# Side-chain swaps in a nanobody against a RidA family protein

The target is a RidA family protein: MARQNVSTGGPWEATIGYSRAVRVGAHVQVSGTTAMTPGGLVGKGDPYAQTIQTCKTIETALRQAGVSLADVVRTRIYMANIDQWQEVGRAHGEVFGNIRPATTMVEVKRLIDPEMLVEIEADAIAPQ

The starting nanobody, numbered sequentially along the chain: EVQLVESGGGLVQAGGSLRLSCVASGITIGNGYMAWYRQPPGNERDWVATIFRGSTSYADSVKGRFTVSRDNAKNTLYLQMNSLEPEDTATYYCWDFKEDIWGQGTLVTVSS

Co-folded model of the target and the binder:
């Protein structure tokens, strides 16, 4: 099956050896994504805003791989502080409320930068 | 104990240059993940630049004007700031991922 590595030209892709997303056949895997943009972190101190921006960035990667948010079957949500789960859940629900992927939400000890509150990875399966 | 100490801040005219230093003690900075942040007066702390191994990344507001680097022999992280603007006025902090520690900061004031 053909393999597509989606790149956004981020500074760490070559250094760490990862892609924004990878597609093999119908399966698309989007790497852990945060609210960091070329203009800086969106939504400082705001877990809702960070989740919305993260989902926007995931959507862009999915479209580059030839699928859409509607094709997402799984999200995994990694949080710096699980007590913020209601705000993250509200944002996720606004984006995925009609899609309802299989979802994990857990706390992790640290994300890579001290201002990042949430990181999300997503899996999609292209329709036949 | 592990410490980061920034220096090199001061008053400079717009268009000028400064080089900030962050000297680490109690830890070897090596190829580690480290960053510069800044806090403008009365505002939140903002990310400026990150270095990891040989790769760097910059906020759009400083890209092309600022350069992060390090000298492992001196155990020091640098921030070269060129073409300074009044909006660059802030206290600049270095941060180390491994120990999750910050320096005390060095003040940069850019006058017009």
């Amino acid at each position: 099956m053909a393999r597509q590595n989606v790149s956004t030209g981020g500074p760490w892709e070559a250094t760490i050896g990862y892609s924004r997303a990878v597609r093999v056949g119908a399966h698309v895997q989007v790497s852990g994504t945060t609210a960091m943009t070329p203009g800086g972190l969106v939504g400082k101190g705001d877990p809702y805003a960070q989740t919305i921006q993260t989902c926007k960035t995931i959507e862009t990667a999915l479209r580059q791989a030839g699928v859409s948010l509607a094709d997402v079957v799984r999200t995994r949500i990694y949080m710096a502080n699980i007590d913020q789960w209601q705000e993250v859940g509200r944002a996720h629900g606004e984006v995925f409320g009609n899609i309802r992927p299989a979802t994990t939400m857990v706390e992790v000890k640290r994300l890579i930068d001290p201002e990042m509150l949430v990181e999300i990875e997503a899996d999609a399966i292209a329709p036949q | 104990e592990v410490q980061l100490v920034e220096s090199g801040g001061g008053l400079v005219q717009a268009g000028g240059s400064l080089r900030l230093s962050c000297v680490a003690s109690g830890i070897t900075i090596g190829n580690g993940y480290m960053a510069w942040y800044r806090q403008p007066p009365g505002n939140e702390r903002d990310w400026v630049a990150t270095i990891f191994r040989g790769s760097t990344s910059y906020a759009d507001s400083v890209k092309g004007r600022f350069t992060v680097s390090r000298d492992n022999a001196k155990n020091t992280l640098y921030l070269q700031m060129n073409s300074l603007e009044p909006e660059d006025t802030a206290t600049y902090y270095c941060w180390d991922f491994k120990e999750d520690i910050w320096g005390q900061g060095t003040l940069v004031t850019v006058s017009s």

All structures and binding outcomes here are computed predictions, not measurements.

## 1. S55A

The binder's S55, in CDR2, rests against target W12 and T15 and hydrogen-bonds to T15. Swapping it for alanine is predicted to improve binding, so S55A joins the parent sequence. A55 keeps only the W12 contact. The hydrogen bond seems dispensable, and a methyl group may suit the neighbouring indole better than a hydroxyl does.

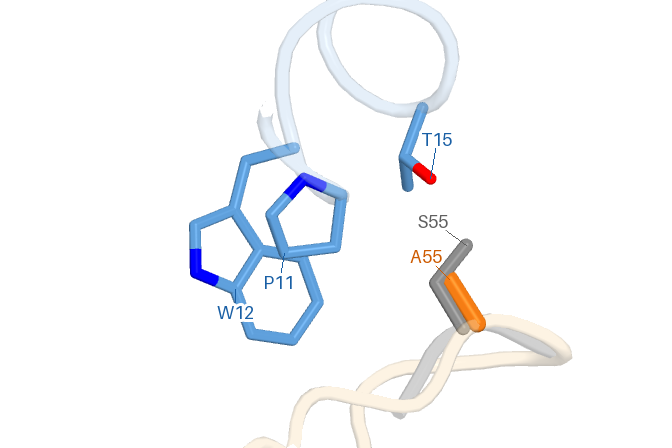
S55A beside target P11, W12 and T15, with the old side chain in gray, the new one in orange and target residues in blue. Only one of the repeated predictions is pictured each time, with dashes for its possible hydrogen bonds; the description keeps to bonds found in a majority of the models.

## 2. D100Y

In CDR3, D100 forms a salt bridge with target R110. Once D100Y is made, the predicted interaction is badly undermined, and no reliable binding pose emerges. Tyrosine both removes the charge and adds a large ring, and this variant alone cannot say which matters.

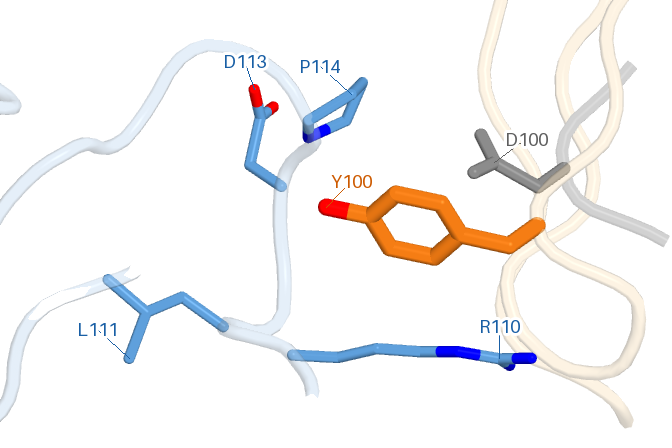
D100Y with target R110, L111, D113 and P114.

## 3. Y33F

The binder's Y33, in CDR1, lies against target W12 and I112. With phenylalanine there, the variant is a far looser predicted binder than the parent sequence and has no dependable pose. Only the hydroxyl is gone. It hydrogen-bonds to target D113 in the starting model, though not in the current parent's, so a polar role is plausible but uncertain.

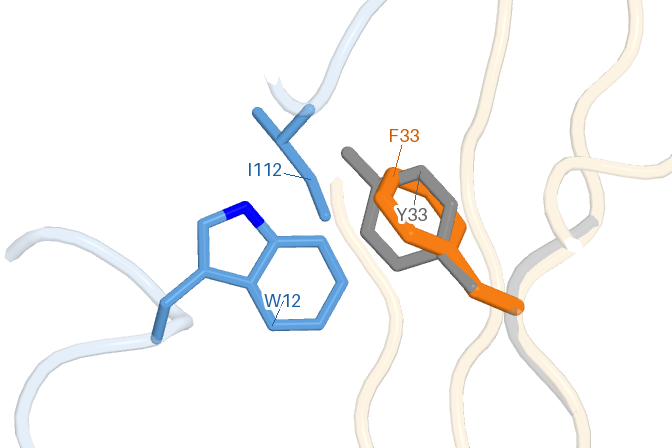
Y33F, laid onto the earlier design's pose, with target W12 and I112.

## 4. F97Y

F97 in CDR3 packs against target R110 and I112, and a backbone hydrogen bond links it to R110. F97Y makes no real difference to predicted binding, so phenylalanine stays. Y97 keeps all the same contacts, which suggests that the ring does the work and the hydroxyl is merely tolerated.

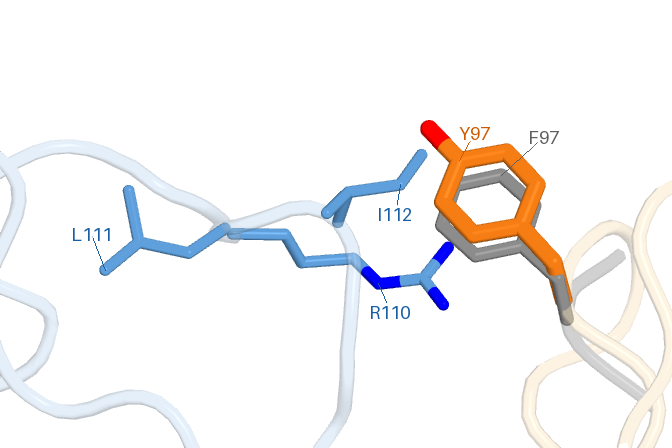
F97Y with target R110, L111 and I112.

## 5. W95H

The binder's W95, in CDR3, sits against target P114. Once histidine replaces it, the modelled interaction is much weaker and the binder cannot be placed with confidence. Proline rings pack well on broad aromatic faces, and the smaller, more polar imidazole probably offers too little surface.

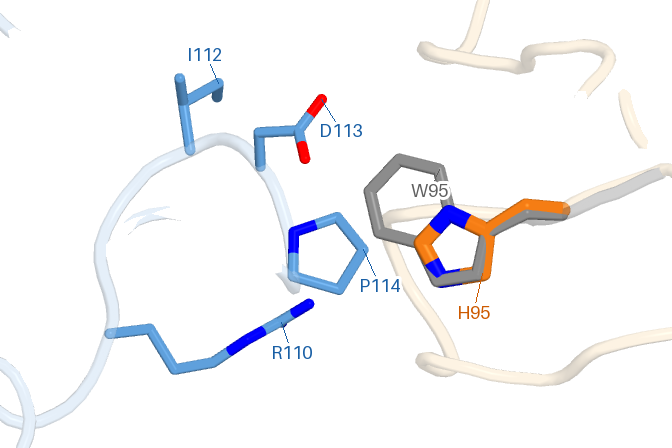
W95H, laid onto the earlier design's pose, with target R110, I112, D113 and P114.

## 6. Y33R

This variant puts arginine in place of the CDR1 tyrosine that touches target W12 and I112. It is predicted to bind far more loosely than the parent sequence, with no trustworthy pose. Arginine could in principle pair with target D113, but a flexible, charged chain is probably a poor fit between hydrophobic residues. Together with Y33F, this suggests the site needs both ring and hydroxyl.

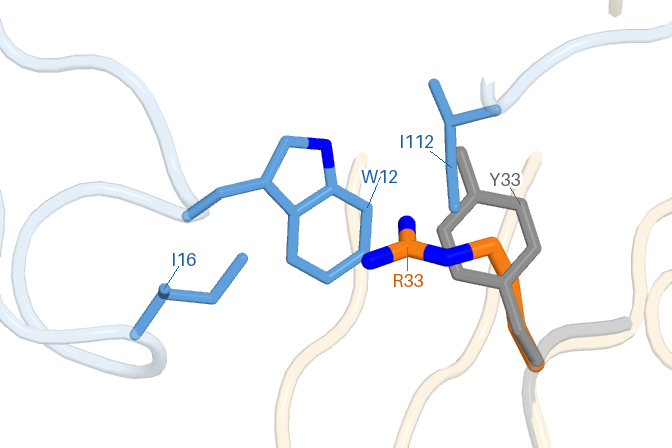
Y33R, laid onto the earlier design's pose, with target W12, I16 and I112.

## 7. D100N

Here the aspartate that salt-bridges to target R110 becomes its neutral amide. The prediction is better binding, and D100N joins S55A in the parent sequence. N100 still lies against R110, without the salt bridge. The charge is therefore unnecessary, and tyrosine's problem was more likely its bulk. The contacts do not explain the gain itself.

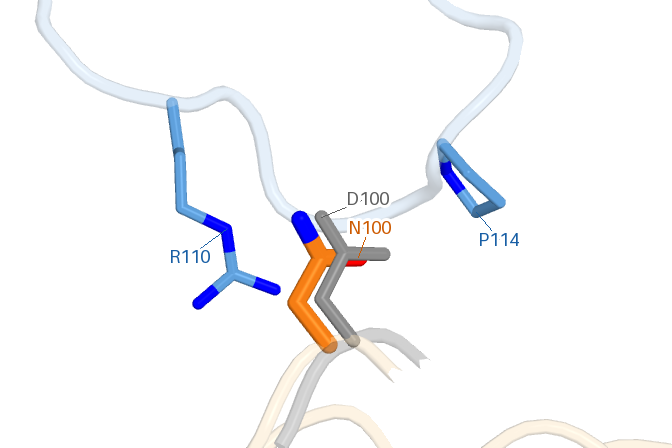
D100N with target R110 and P114.

## 8. T50V

T50 in CDR2 is one of the binder residues packed around target W12. Once T50V is made, predicted binding drops sharply and no convincing pose remains. Valine is nearly the same shape as threonine, which points to the lost hydroxyl, although the modelled contacts show no hydrogen bond from it to the target.

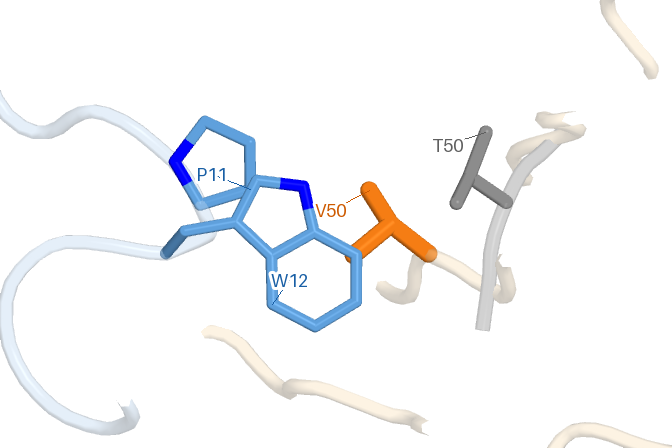
T50V with target P11 and W12.

## 9. A59I

The binder's A59, in CDR2, only grazes target P38. The isoleucine variant is a tighter predicted binder, so the parent sequence now carries S55A+D100N+A59I. I59 reaches target G39 and G40. Glycines leave their backbone exposed, and the longer hydrophobic side chain probably covers surface that alanine could not reach.

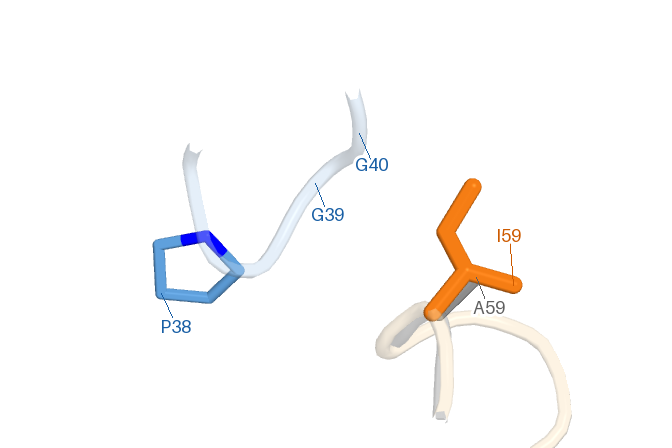
A59I with target P38, G39 and G40.

## 10. S57M

S57 in CDR2 nestles against target P11 and W12. Methionine here makes predicted binding much worse. M57 keeps W12 but loses P11, and other contacts shift: binder Y33 loses its packing and hydrogen bond with target D113, both present in the current parent, and I59 loses target G39.

Binder Y37 picks up a hydrogen bond to D113, while A55 and D60 gain packing on target P11 and G39 respectively, but these evidently do not compensate. The long side chain may nudge the whole binder out of position.

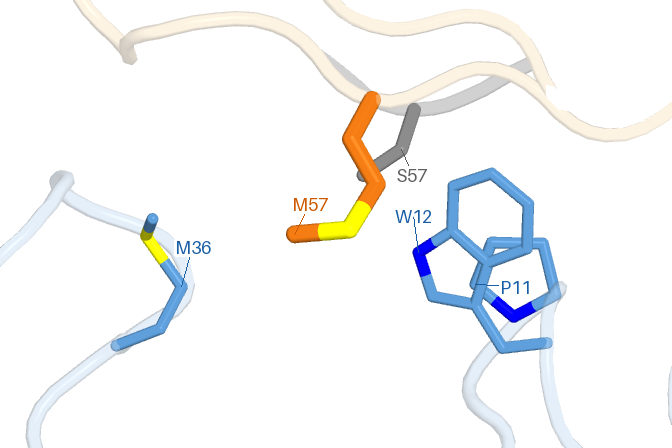
S57M with target P11, W12 and M36.

## 11. F97L

Leucine replaces the CDR3 ring that lies on target R110 and I112. With this swap the predicted interaction is severely weakened, and the pose becomes unreliable. Leucine is still hydrophobic, but it lacks the flat aromatic face that probably suits the arginine.

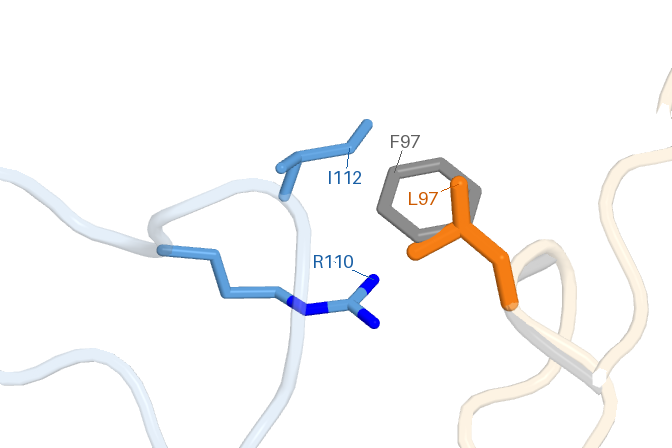
F97L, laid onto the earlier design's pose, with target R110 and I112.

## 12. T56I

The binder's T56, in CDR2, hardly reaches target P11. The isoleucine variant is predicted to bind about as tightly as the parent sequence, which keeps threonine. I56 is just as marginal a contact, so the extra hydrophobic surface seems to have nothing to cover.

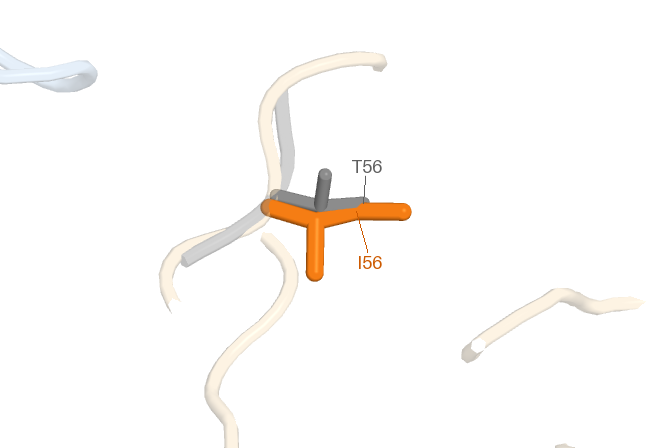
T56I, with no target residue close enough to be drawn.

## 13. F97I

Now isoleucine takes the place of F97 against target R110 and I112. Predicted binding is far worse, and no credible pose is found. With tyrosine tolerated and both aliphatic swaps failing, the position appears to need an aromatic ring, not just hydrophobicity.

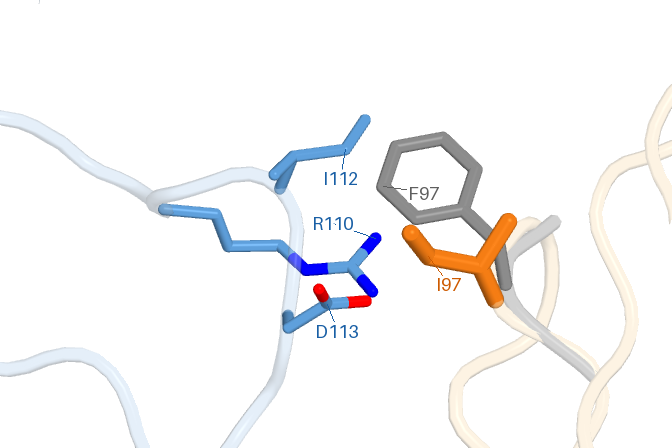
F97I, laid onto the earlier design's pose, with target R110, I112 and D113.

## 14. S57P

The CDR2 serine next to target P11 and W12 becomes proline. This weakens the predicted interaction, though less than methionine did. P57 retains both contacts, so they do not explain the loss. Both replacements are larger than serine and lack its hydroxyl, and proline may also strain the backbone.

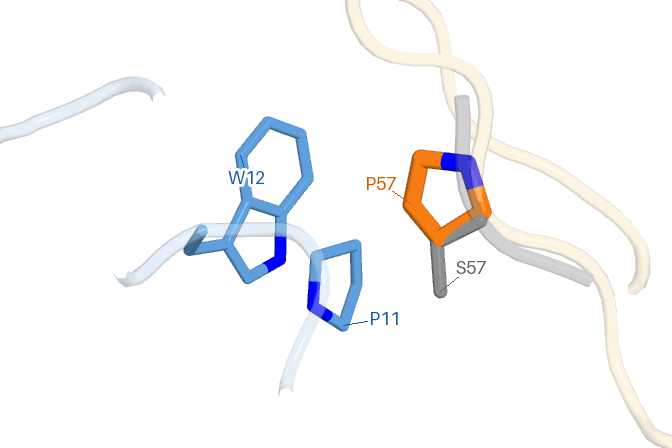
S57P with target P11 and W12.

## 15. I51V

I51 in CDR2 makes only glancing contact with target W12. Trimmed to valine, the binder is expected to bind about as well as the parent sequence, and the swap is not kept. V51 likewise just brushes W12, so the missing carbon probably contributes little to the interface.

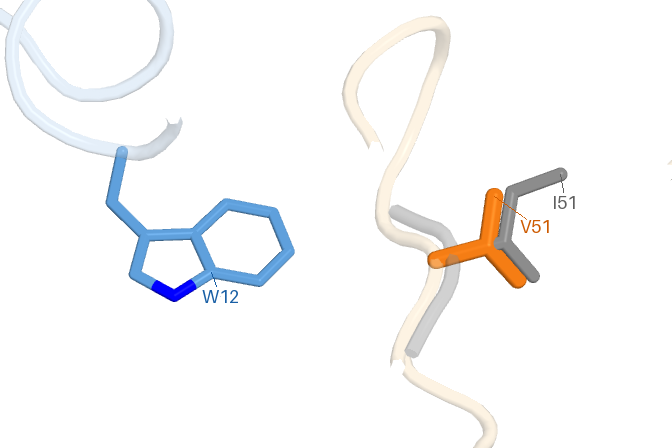
I51V with target W12.

## 16. F52W

The binder's F52, in CDR2, covers target W12 and T15. Enlarging it to tryptophan lowers predicted binding, so phenylalanine stays. W52 keeps both contacts and also reaches target I16. An added contact need not mean a better fit, and the bigger ring may crowd a site that is already well filled.

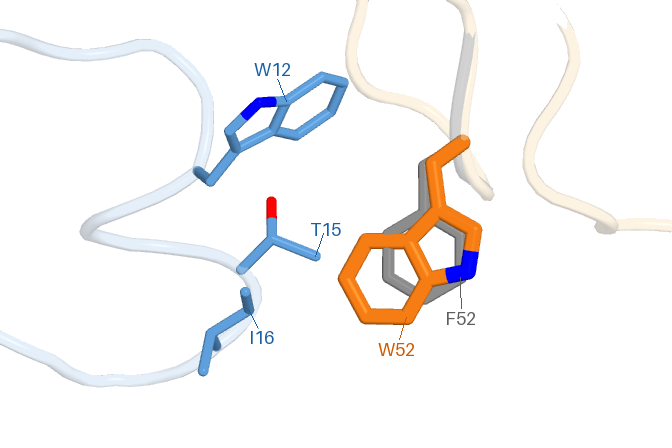
F52W with target W12, T15 and I16.

## 17. W95L

Leucine replaces the CDR3 tryptophan resting on target P114. Once this swap is made, the computed interaction is greatly weakened and the binder has no well-defined pose. Histidine's small ring and leucine's hydrophobicity each fall short, suggesting that the full breadth of the indole matters.

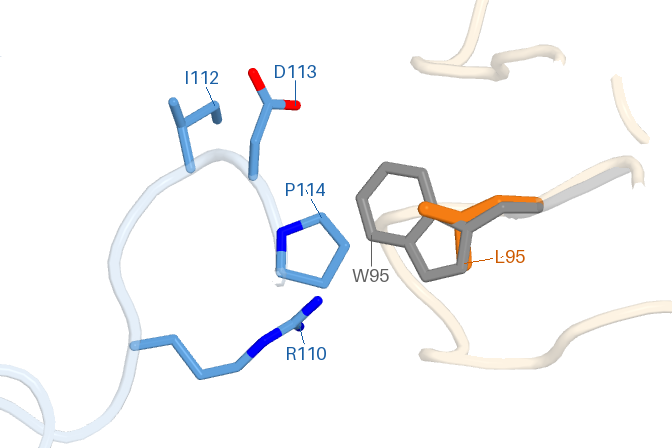
W95L, laid onto the earlier design's pose, with target R110, I112, D113 and P114.

## 18. T50Q

Glutamine replaces the CDR2 threonine that touches target W12. The result is a much looser predicted binder, without a reliable pose. Valine keeps the shape and glutamine keeps the polarity, yet neither works, so threonine's combination of compactness and a hydroxyl is probably what fits.

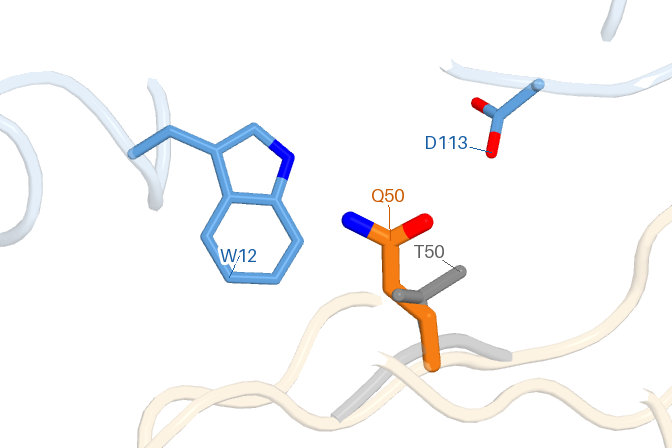
T50Q, laid onto the earlier design's pose, with target W12 and D113.

## The best design and what the target wants

The best design is S55A+D100N+A59I: EVQLVESGGGLVQAGGSLRLSCVASGITIGNGYMAWYRQPPGNERDWVATIFRGATSYIDSVKGRFTVSRDNAKNTLYLQMNSLEPEDTATYYCWDFKENIWGQGTLVTVSS

It is predicted to bind far better than the starting nanobody, and its modelled interface is moderately confident.

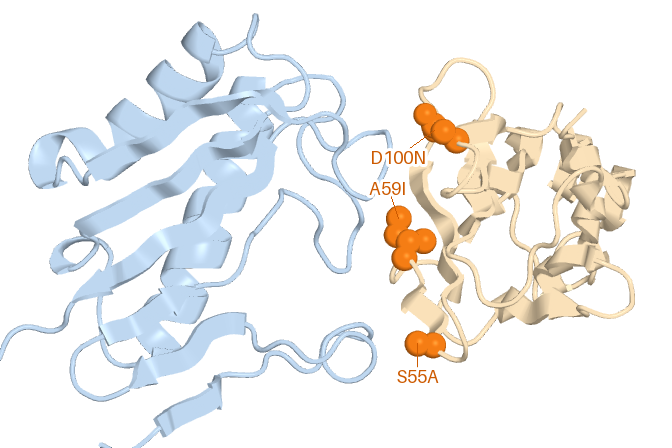
The whole final complex, with the target in pale blue, the binder in pale orange and the side chains that differ from the start as orange spheres.

On the target loop carrying R110, I112, D113 and P114, the predictions favor aromatic binder residues: tyrosine at 33, tryptophan at 95, and phenylalanine or tyrosine at 97. Beside R110, they favor a compact side chain at binder position 100, with neutral asparagine ahead of aspartate.

Around target P11, W12 and T15, they favor a close fit from CDR2: threonine at 50, phenylalanine at 52, alanine at 55 and serine at 57. Isoleucine at 59 adds coverage of target G39 and G40, while the marginal positions 51 and 56 are indifferent to the swaps tried.

The binder's framework also contributes in the model, though these residues are untested. Y37 and W102 meet target P114, W47 meets M36, R45 and D46 make polar contacts with K44, and D60 forms a backbone hydrogen bond with P38.

The predictions argue against shrinking the aromatics at 95 and 97, removing the hydroxyls at 33 and 50, or adding bulk at 50, 52, 57 or 100. Nor do they favor keeping every polar contact, since two of the three gains give up a hydrogen bond or a salt bridge.